# Reshaping a minibinder against the chaperone FliS

Our target was FliS, a flagellar secretion chaperone, with this sequence: MRGSLQAYKKVSVDSQLSAASPHKIVQMLMAGAIERLIQGKAAMQQGNIPVKGERLGKALDIIISLRSCLSMEDGGDIAKNLDQLYDFMVNQITQANHKNDPQMLDDVIEIIREIKSAWDQIPPEYHNLTAAEVGI

We started from a minibinder of 75 residues: MKKKKSKNEKKAEKAREKLREYIRILKGPKTEEEKKLKEKIVEYLSKTNYKIALILQKYKEKKLKDFLEDKEDEE

Here is the predicted structure of the unmutated complex.
Amino acid sequence: MRGSLQAYKKVSVDSQLSAASPHKIVQMLMAGAIERLIQGKAAMQQGNIPVKGERLGKALDIIISLRSCLSMEDGGDIAKNLDQLYDFMVNQITQANHKNDPQMLDDVIEIIREIKSAWDQIPPEYHNLTAAEVGI
Amino acid sequence: MKKKKSKNEKKAEKAREKLREYIRILKGPKTEEEKKLKEKIVEYLSKTNYKIALILQKYKEKKLKDFLEDKEDEE
């Protein structure tokens, strides 16, 4: 054990974000959305309205951000299908929160898990594309 | 259980079935057509992946910290 060095390995979120590839950042966002949806559902079932609202609001912000980044010109059916799924998730989270209906979150959680599963299949050589390589 | 599904739910079901097909193709394409589709899926996700990360850089100092540091107490 390198014991004294362990005490200085506090890594801020800033350090984690600056070290993360674009691919990893998207994985972290999707995992964060999943976590918030699960926490929001649990809070809803427990009648904890303030926690429910906070968690679902954060998940919604993440999902809206992911949707806004889709390129609809380049992706054909792939982009269209992803956009339809993000649209559905946004609507379902909003309605589940308004109606206090935890069952409406089940499909959302499964869909974002499936989307993340597709992202997880991207080969490592594609994880660090530069702005020039993606046409930005 | 003959529930009438909304237009939005029907679109989502079709899109979800397609996503599951993309996932299967990503894991193991079986035909030359599927191998070509896998390359298109990877290319699209990889390019939009970076686009998402760049756009969210304006957020990540704030939004990702909020999500990743929920347990930290801020005065």

Let's walk around the site, which was mostly helical. The binder's first helix lay against target Leu85 and Phe88 and formed salt bridges with an acidic patch around target Glu114. Its second helix ran past target Ile78, Trp119 and Tyr126, and its third met target Leu17, Met28 and Leu29.

All structures and binding outcomes here were computed from models of the complex, and none was measured. Each candidate was made from, and compared with, the best design so far, which I'll call the reference. Residues belong to the binder unless I assign them to the target.

## Candidate 1

Glu43 to Phe and Ile52 to Leu, both in the second helix, were together predicted to be neutral. Phe43 reached target Val134, whereas the glutamate had no lasting partner. Leu52 kept target Leu66 and Cys69 and traded target Val26 for Leu29, one hydrophobic neighbour for another. The starting design remained the reference.

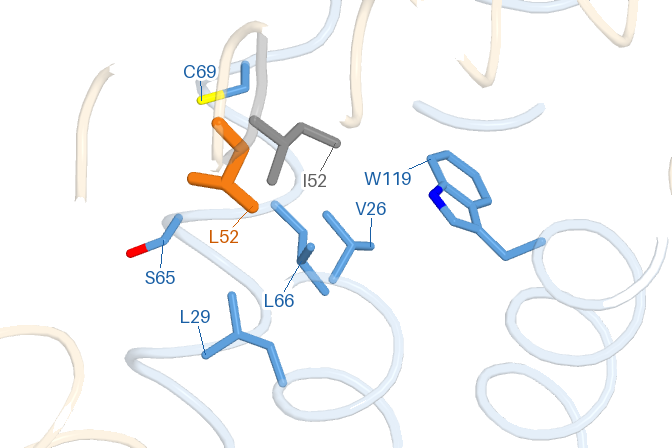
Ile52 to Leu, with the old side chain gray, the new one orange, and target residues including Val26, Leu29 and Leu66 blue. Each close-up shows one of several predicted models, with close polar atoms joined by dashes; the text follows the consensus of the predictions, so the two can differ.

## Candidate 2

With Val42 to Ala, Asn49 to Ser and Glu74 to Lys, the design ranked higher and became the reference. In the second helix, Ser49 kept the hydrogen bond to target Trp119 and touched target Pro22 instead of His23 and Val26. Ala42 let go of target Pro123, while nearby Ser46 gained a hydrogen bond to the backbone of target Tyr126. Lys74 had no regular partner. Smaller side chains may have seated the helix better, though no mutation was tested alone.

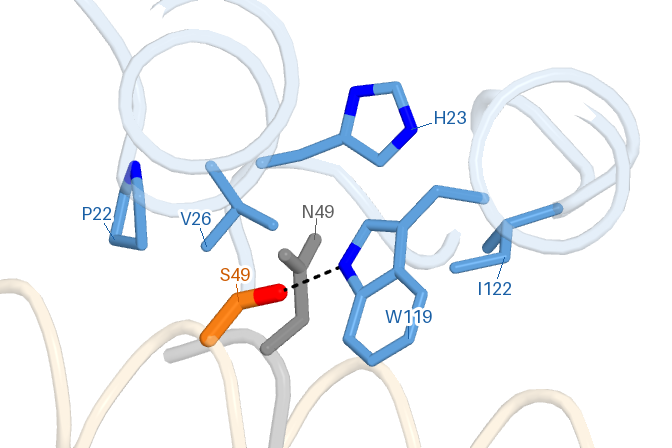
Asn49 to Ser beside target Pro22, His23, Val26 and Trp119.

## Candidate 3

Lys27 to Ile, Leu56 to Ile and Leu68 to Ala left the ranking about level and were not kept. Ile27 still met target Gln121, and Ile56 settled against target Leu29. In the third helix, Ala68 gave up the leucine's packing against target Leu17, Met28 and Leu29. The contacts don't explain why that loss was tolerated.

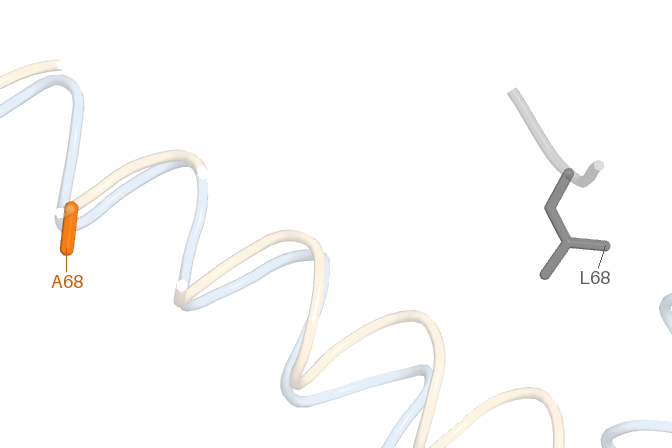
Leu68 to Ala, with the old binder laid onto the new pose and no target residue near enough to draw.

## Candidate 4

Leu19 to Val with Leu68 to Met was predicted to be harmless, and the reference stood. In the first helix, the shorter Val19 only grazed target Leu85, Glu114 and Ile115, while Met68 retained just target Met28. Lys11 and Ala15 picked up target Gln84, perhaps offsetting the looser packing.

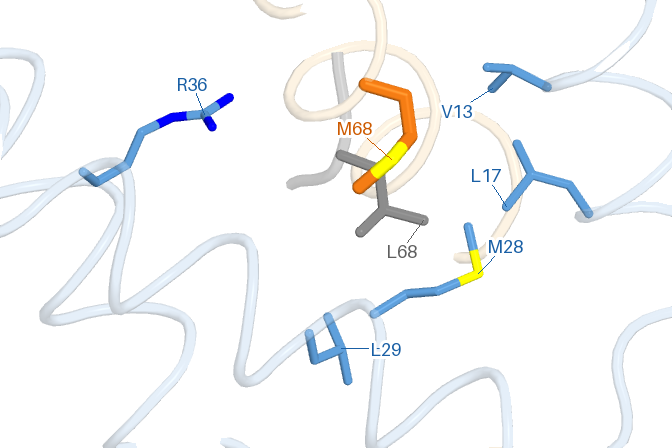
Leu68 to Met near target Leu17, Met28 and Leu29.

## Candidate 5

Glu61 to Asp, Phe67 to Leu and Lys71 to Tyr made no real difference to the rank and were dropped. In the loop, Asp61 avoided the glutamate's close approach to the like charge of target Asp14. Leu67 kept target Ile62 and gained Lys58 but lost the ring's other partners, and Tyr71 merely brushed target Glu35. Less repulsion may have balanced less packing.

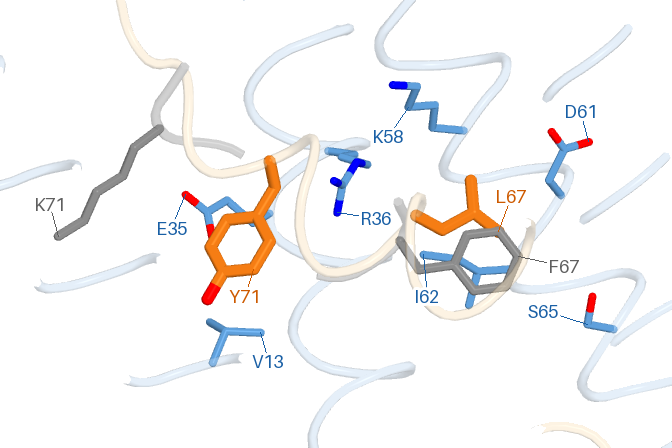
Phe67 to Leu and Lys71 to Tyr, with target Glu35, Arg36, Lys58 and Ile62.

## Candidate 6

For Leu19 to Ile and Lys51 to Val, the prediction was neutral, so neither went forward. Ile19 held target Leu85 and Glu114 and exchanged target Ile115 for Leu82, staying in similar hydrophobic company. Val51 leaned on target Cys69 as the lysine had, suggesting that this contact needed no charge.

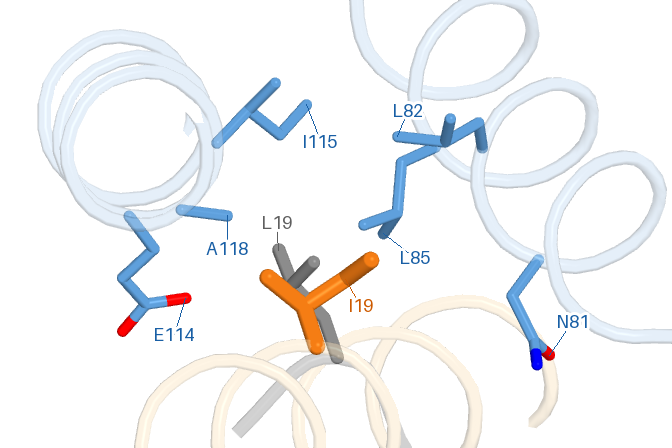
Leu19 to Ile among target Leu82, Leu85, Glu114 and Ile115.

## Candidate 7

Arg16 to Gln, Ala42 to Leu, Leu45 to Met and Lys74 to Glu ranked alongside the reference without replacing it. Gln16 turned the salt bridges with target Glu110 and Glu114 into hydrogen bonds, and Arg20 gained a bridge to target Glu110, possibly compensating. Leu42 added target Ile122 and Pro123, Met45 kept the leucine's partners, and position 74 stayed unengaged.

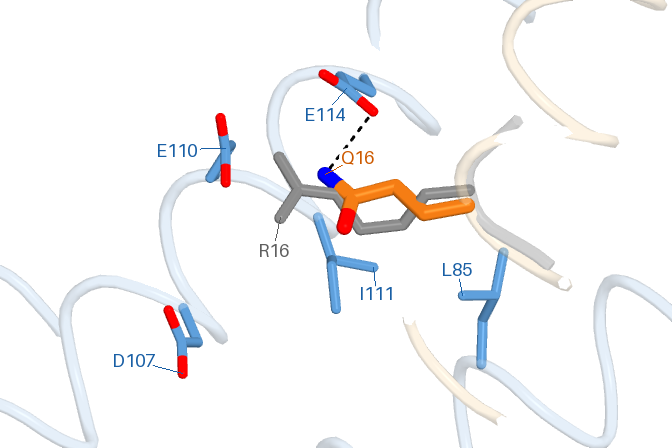
Arg16 to Gln facing target Glu110, Ile111 and Glu114.

## Candidate 8

Ile55 to Lys and Asp73 to Lys were predicted to be harmless but were not adopted. Lys55 rested on target Cys69 just as the isoleucine had; remember that lysine has a long hydrocarbon stem beneath its charge. Position 73, near the chain's end, made no persistent contact either way.

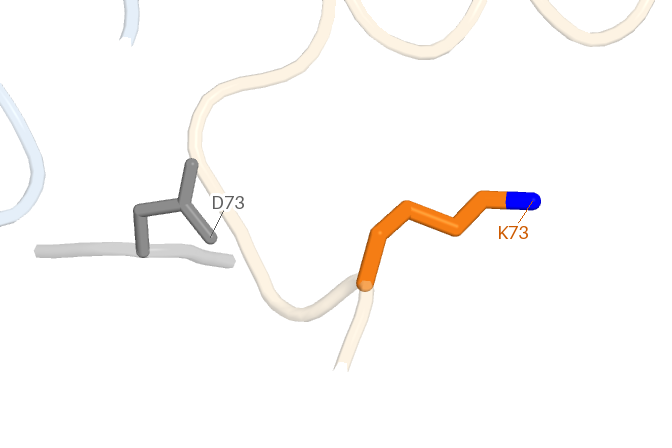
Asp73 to Lys, with the old binder overlaid on the new pose and no target residue within drawing range.

## Candidate 9

Glu9 to Phe, Glu61 to Leu and Glu72 to Met came out about even, leaving the reference in place. Phe9 kept target Phe88 and added Asp107, and Leu61 removed the like charge near target Asp14. Met72 moved from target Gln6 to Val13 and Gln16. However, the backbone hydrogen bonds from Phe67 and Glu69 to target Arg36 disappeared, which may have cancelled any gain.

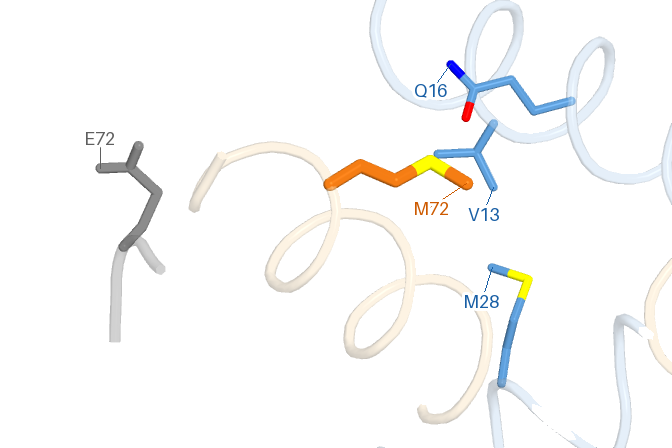
Glu72 to Met near target Val13, Gln16 and Met28, with the old binder laid onto the new pose.

## Candidate 10

Lys40 to Gln, Glu43 to Asp, Ser49 to Asn and Glu69 to Thr were jointly predicted to be deleterious and were discarded. Asn49 touched more of the target than serine had, yet lacked the hydrogen bond to target Trp119. Asp43 drew back from target Tyr126, Thr69 lost the backbone hydrogen bond to target Arg36, and position 40 remained marginal. This fits a preference for serine at 49, although the other losses could also be responsible.

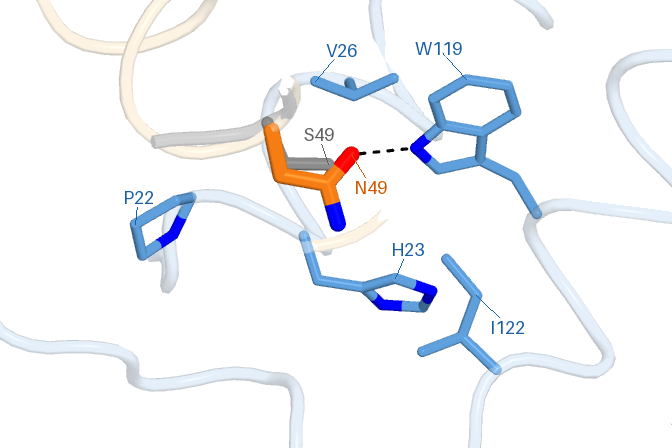
Ser49 to Asn beside target Pro22, His23, Val26 and Trp119.

## Candidate 11

Ile41 to Gln, Tyr44 to Ser, Lys51 to Gln and Phe67 to Trp ranked far lower, and the reference held. In the second helix, Tyr44 had spread across target Leu70, Ser71, Asp74, Gly75, Ile78 and Ala79, hydrogen bonding to the backbone of that serine. Little Ser44 hardly reached this surface. Gln41 and Trp67 kept their predecessors' partners, and Gln51 shifted from target Cys69 to Ile136. I'd suspect the missing tyrosine first, though it wasn't isolated.

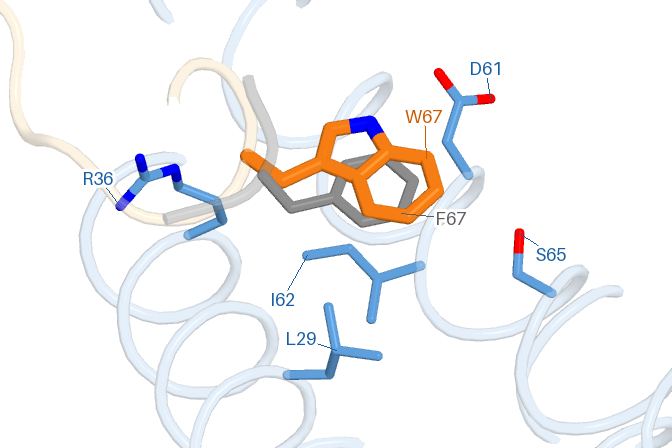
Phe67 to Trp with target Leu29, Arg36, Asp61, Ile62 and Ser65.

## Candidate 12

Leu19 to Arg, Leu45 to Phe, Lys51 to Arg and Glu69 to Leu were predicted to destabilize the complex severely, and none was kept. The model could not place this binder reliably, so we can reason only from the old contacts. Leu19 had sat against target Leu85 and Ile115, and Leu45 against target Ala118, Trp119 and Ile122. Burying a charge in the first site, or forcing a rigid ring into the second, could have been costly.

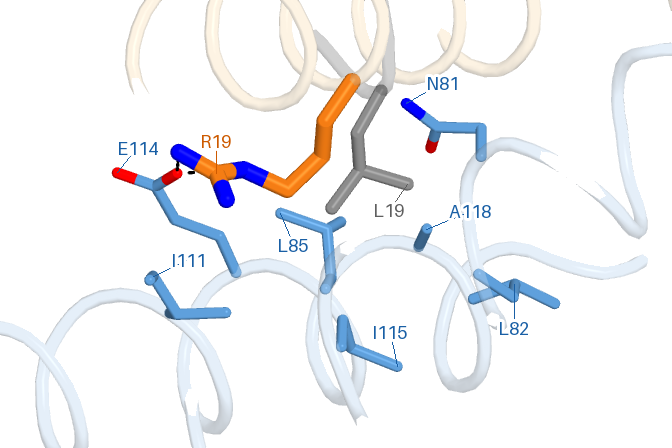
Leu19 to Arg with target Leu82, Leu85, Glu114 and Ile115.

## Candidate 13

Ile52 to Leu, Ile55 to Lys, Leu56 to Ile and Glu72 to Leu were superior by the score, and all entered the reference. Leu52 left target Val26 for Leu29 and Leu66, Lys55 hydrogen bonded to target Ser68, and Ile56 stayed peripheral. In the third helix, Leu72 exchanged target Gln6 for a largely hydrophobic patch of target Val13, Gln16, Leu17 and Met28.

The first three mutations had each appeared in neutral candidates, which points toward Leu72. But Met72, covering less of that patch, had brought no gain in its own combination, and these mutations may have worked together.

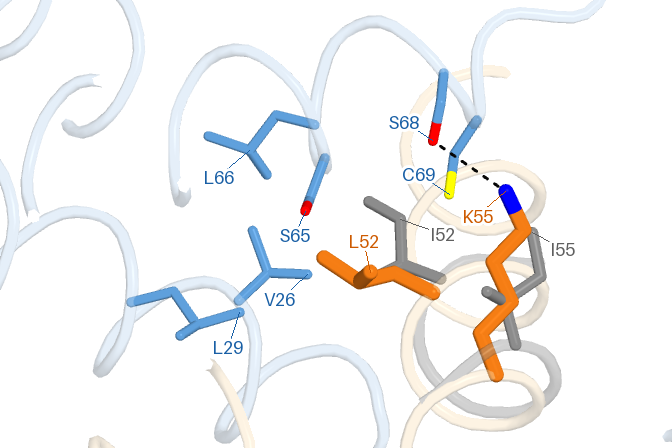
Ile52 to Leu and Ile55 to Lys near target Leu29, Leu66, Ser68 and Cys69.

## Candidate 14

Glu39 to Lys and Glu43 to Phe were predicted to be neutral against this new reference and were set aside. Phe43 extended beyond target Tyr126 to Leu129 and Glu133, while position 39 still only skimmed that tyrosine. Elsewhere, Lys47 gained a salt bridge to target Asp74 as Lys63 lost one to target Asp61, perhaps an even trade.

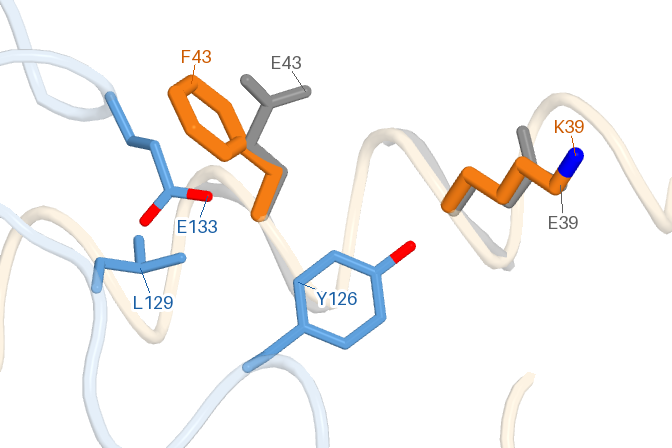
Glu43 to Phe and Glu39 to Lys beside target Tyr126, Leu129 and Glu133.

## Candidate 15

After Arg20 to Leu and Leu52 to Val, the rank was essentially unchanged, and the reference stayed. Leu20 replaced the salt bridge to target Glu114 with simple packing. Val52 kept target Cys69 and touched target Val26 in place of Leu29 and Leu66. Apparently that bridge was dispensable, and a smaller aliphatic side chain sufficed at 52.

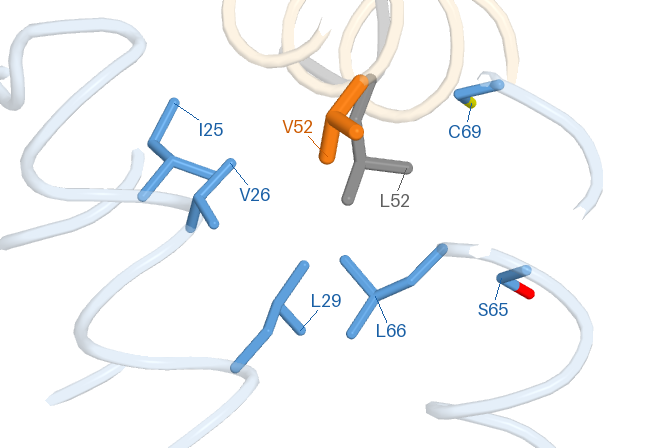
Leu52 to Val among target Val26, Leu29, Leu66 and Cys69.

## Candidate 16

Lys18 to Arg, Lys27 to Leu, Thr48 to Leu and Leu52 to Phe were inferior by the score and went no further. Phe52 added target Ile25, Val26 and Ser65, and Leu48, a helical turn away, traded target Cys69 for Trp119. Arg18 stayed on target Asn81, but Tyr22 lost its hydrogen bond there, and Leu27 slipped from target Gln121. Enlarging both 48 and 52 may have crowded the interface; more contact need not mean a better fit.

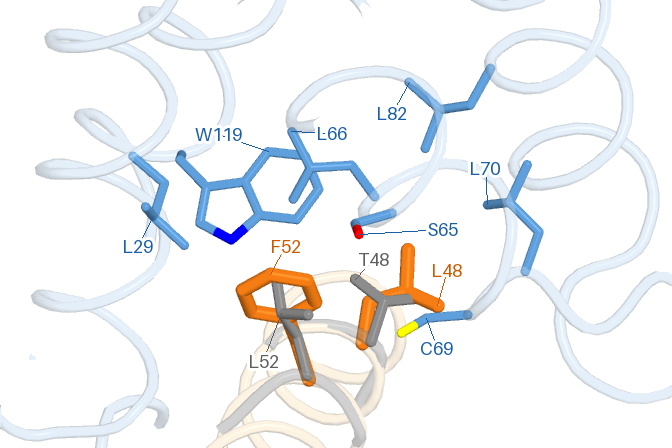
Leu52 to Phe and Thr48 to Leu with target Leu29, Cys69, Leu70 and Trp119.

## Candidate 17

Glu43 to Phe with Tyr59 to Gly was predicted to be beneficial, giving a new reference. Phe43 again added target Leu129 and Glu133 to its contact with target Tyr126, but that same packing had accompanied no gain in candidate 14. Loop position 59 had no stable target contact before or after, so the contacts don't explain the improvement. Glycine's flexibility may have eased the turn into the third helix.

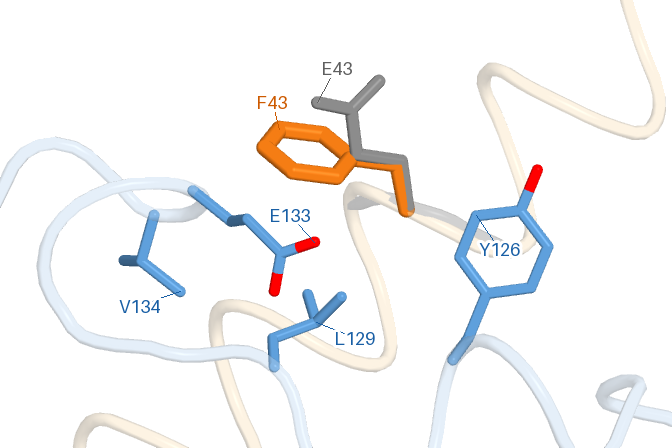
Glu43 to Phe near target Tyr126, Leu129, Glu133 and Val134.

## Candidate 18

Leu19 to His, Ile23 to Val and Leu72 to Trp ranked on a par with the reference and were not retained. His19 kept the leucine's partners and added a hydrogen bond to the backbone of target Glu114. Unlike arginine, histidine is often uncharged, which may be why it was tolerated. Val23 still met target Ala118, and Trp72 covered the leucine's patch plus target Gln16.

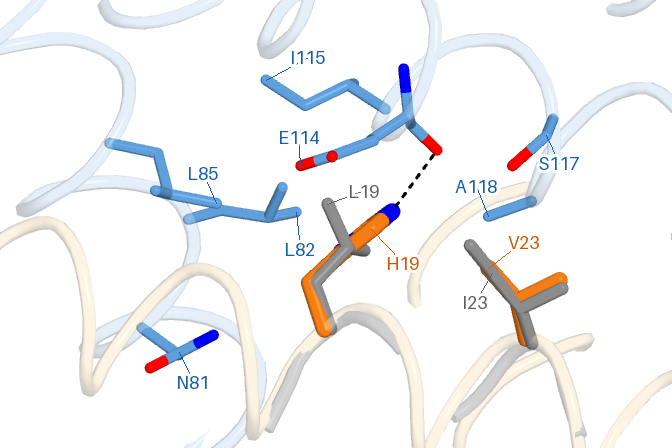
Leu19 to His and Ile23 to Val with target Leu85, Glu114, Ile115 and Ala118.

## The best design and what FliS wants

Candidate 17 was best overall and ranked far higher than the start. It carried the mutations of candidates 2, 13 and 17, and its interface was predicted with confidence.

Here is its sequence: MKKKKSKNEKKAEKAREKLREYIRILKGPKTEEEKKLKEKIAFYLSKTSYKLALKIQKGKEKKLKDFLEDKLDKE

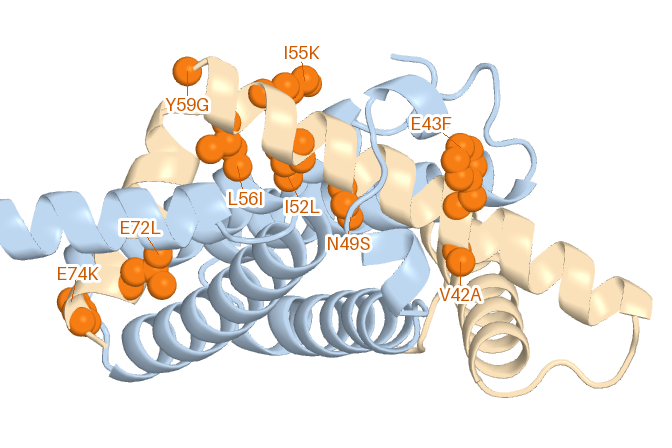
The whole final complex, with the target pale blue, the binder pale orange and side chains that differ from the start as orange spheres.

So what did the predictions favor? In the second helix, they favored a tyrosine at 44, spanning the surface from target Leu70 to Ala79, and leucine or methionine at 45 against target Trp119. They leaned toward a small hydrogen-bonding serine at 49 and a modest aliphatic residue at 52. Phenylalanine at 43 improved the rank only in the company of glycine at 59.

In the first helix, position 19 accepted leucine, isoleucine, valine or histidine, while arginine or glutamine at 16 served the target's acidic patch. The third helix tolerated changes at 67 and 68, and appeared to profit from leucine or tryptophan at 72, reaching target Leu17 and Met28.

Because mutations always came in groups, the warnings are inferences. The predictions argued against shrinking Tyr44, against combining arginine at 19 with phenylalanine at 45, and against enlarging 48 and 52 together.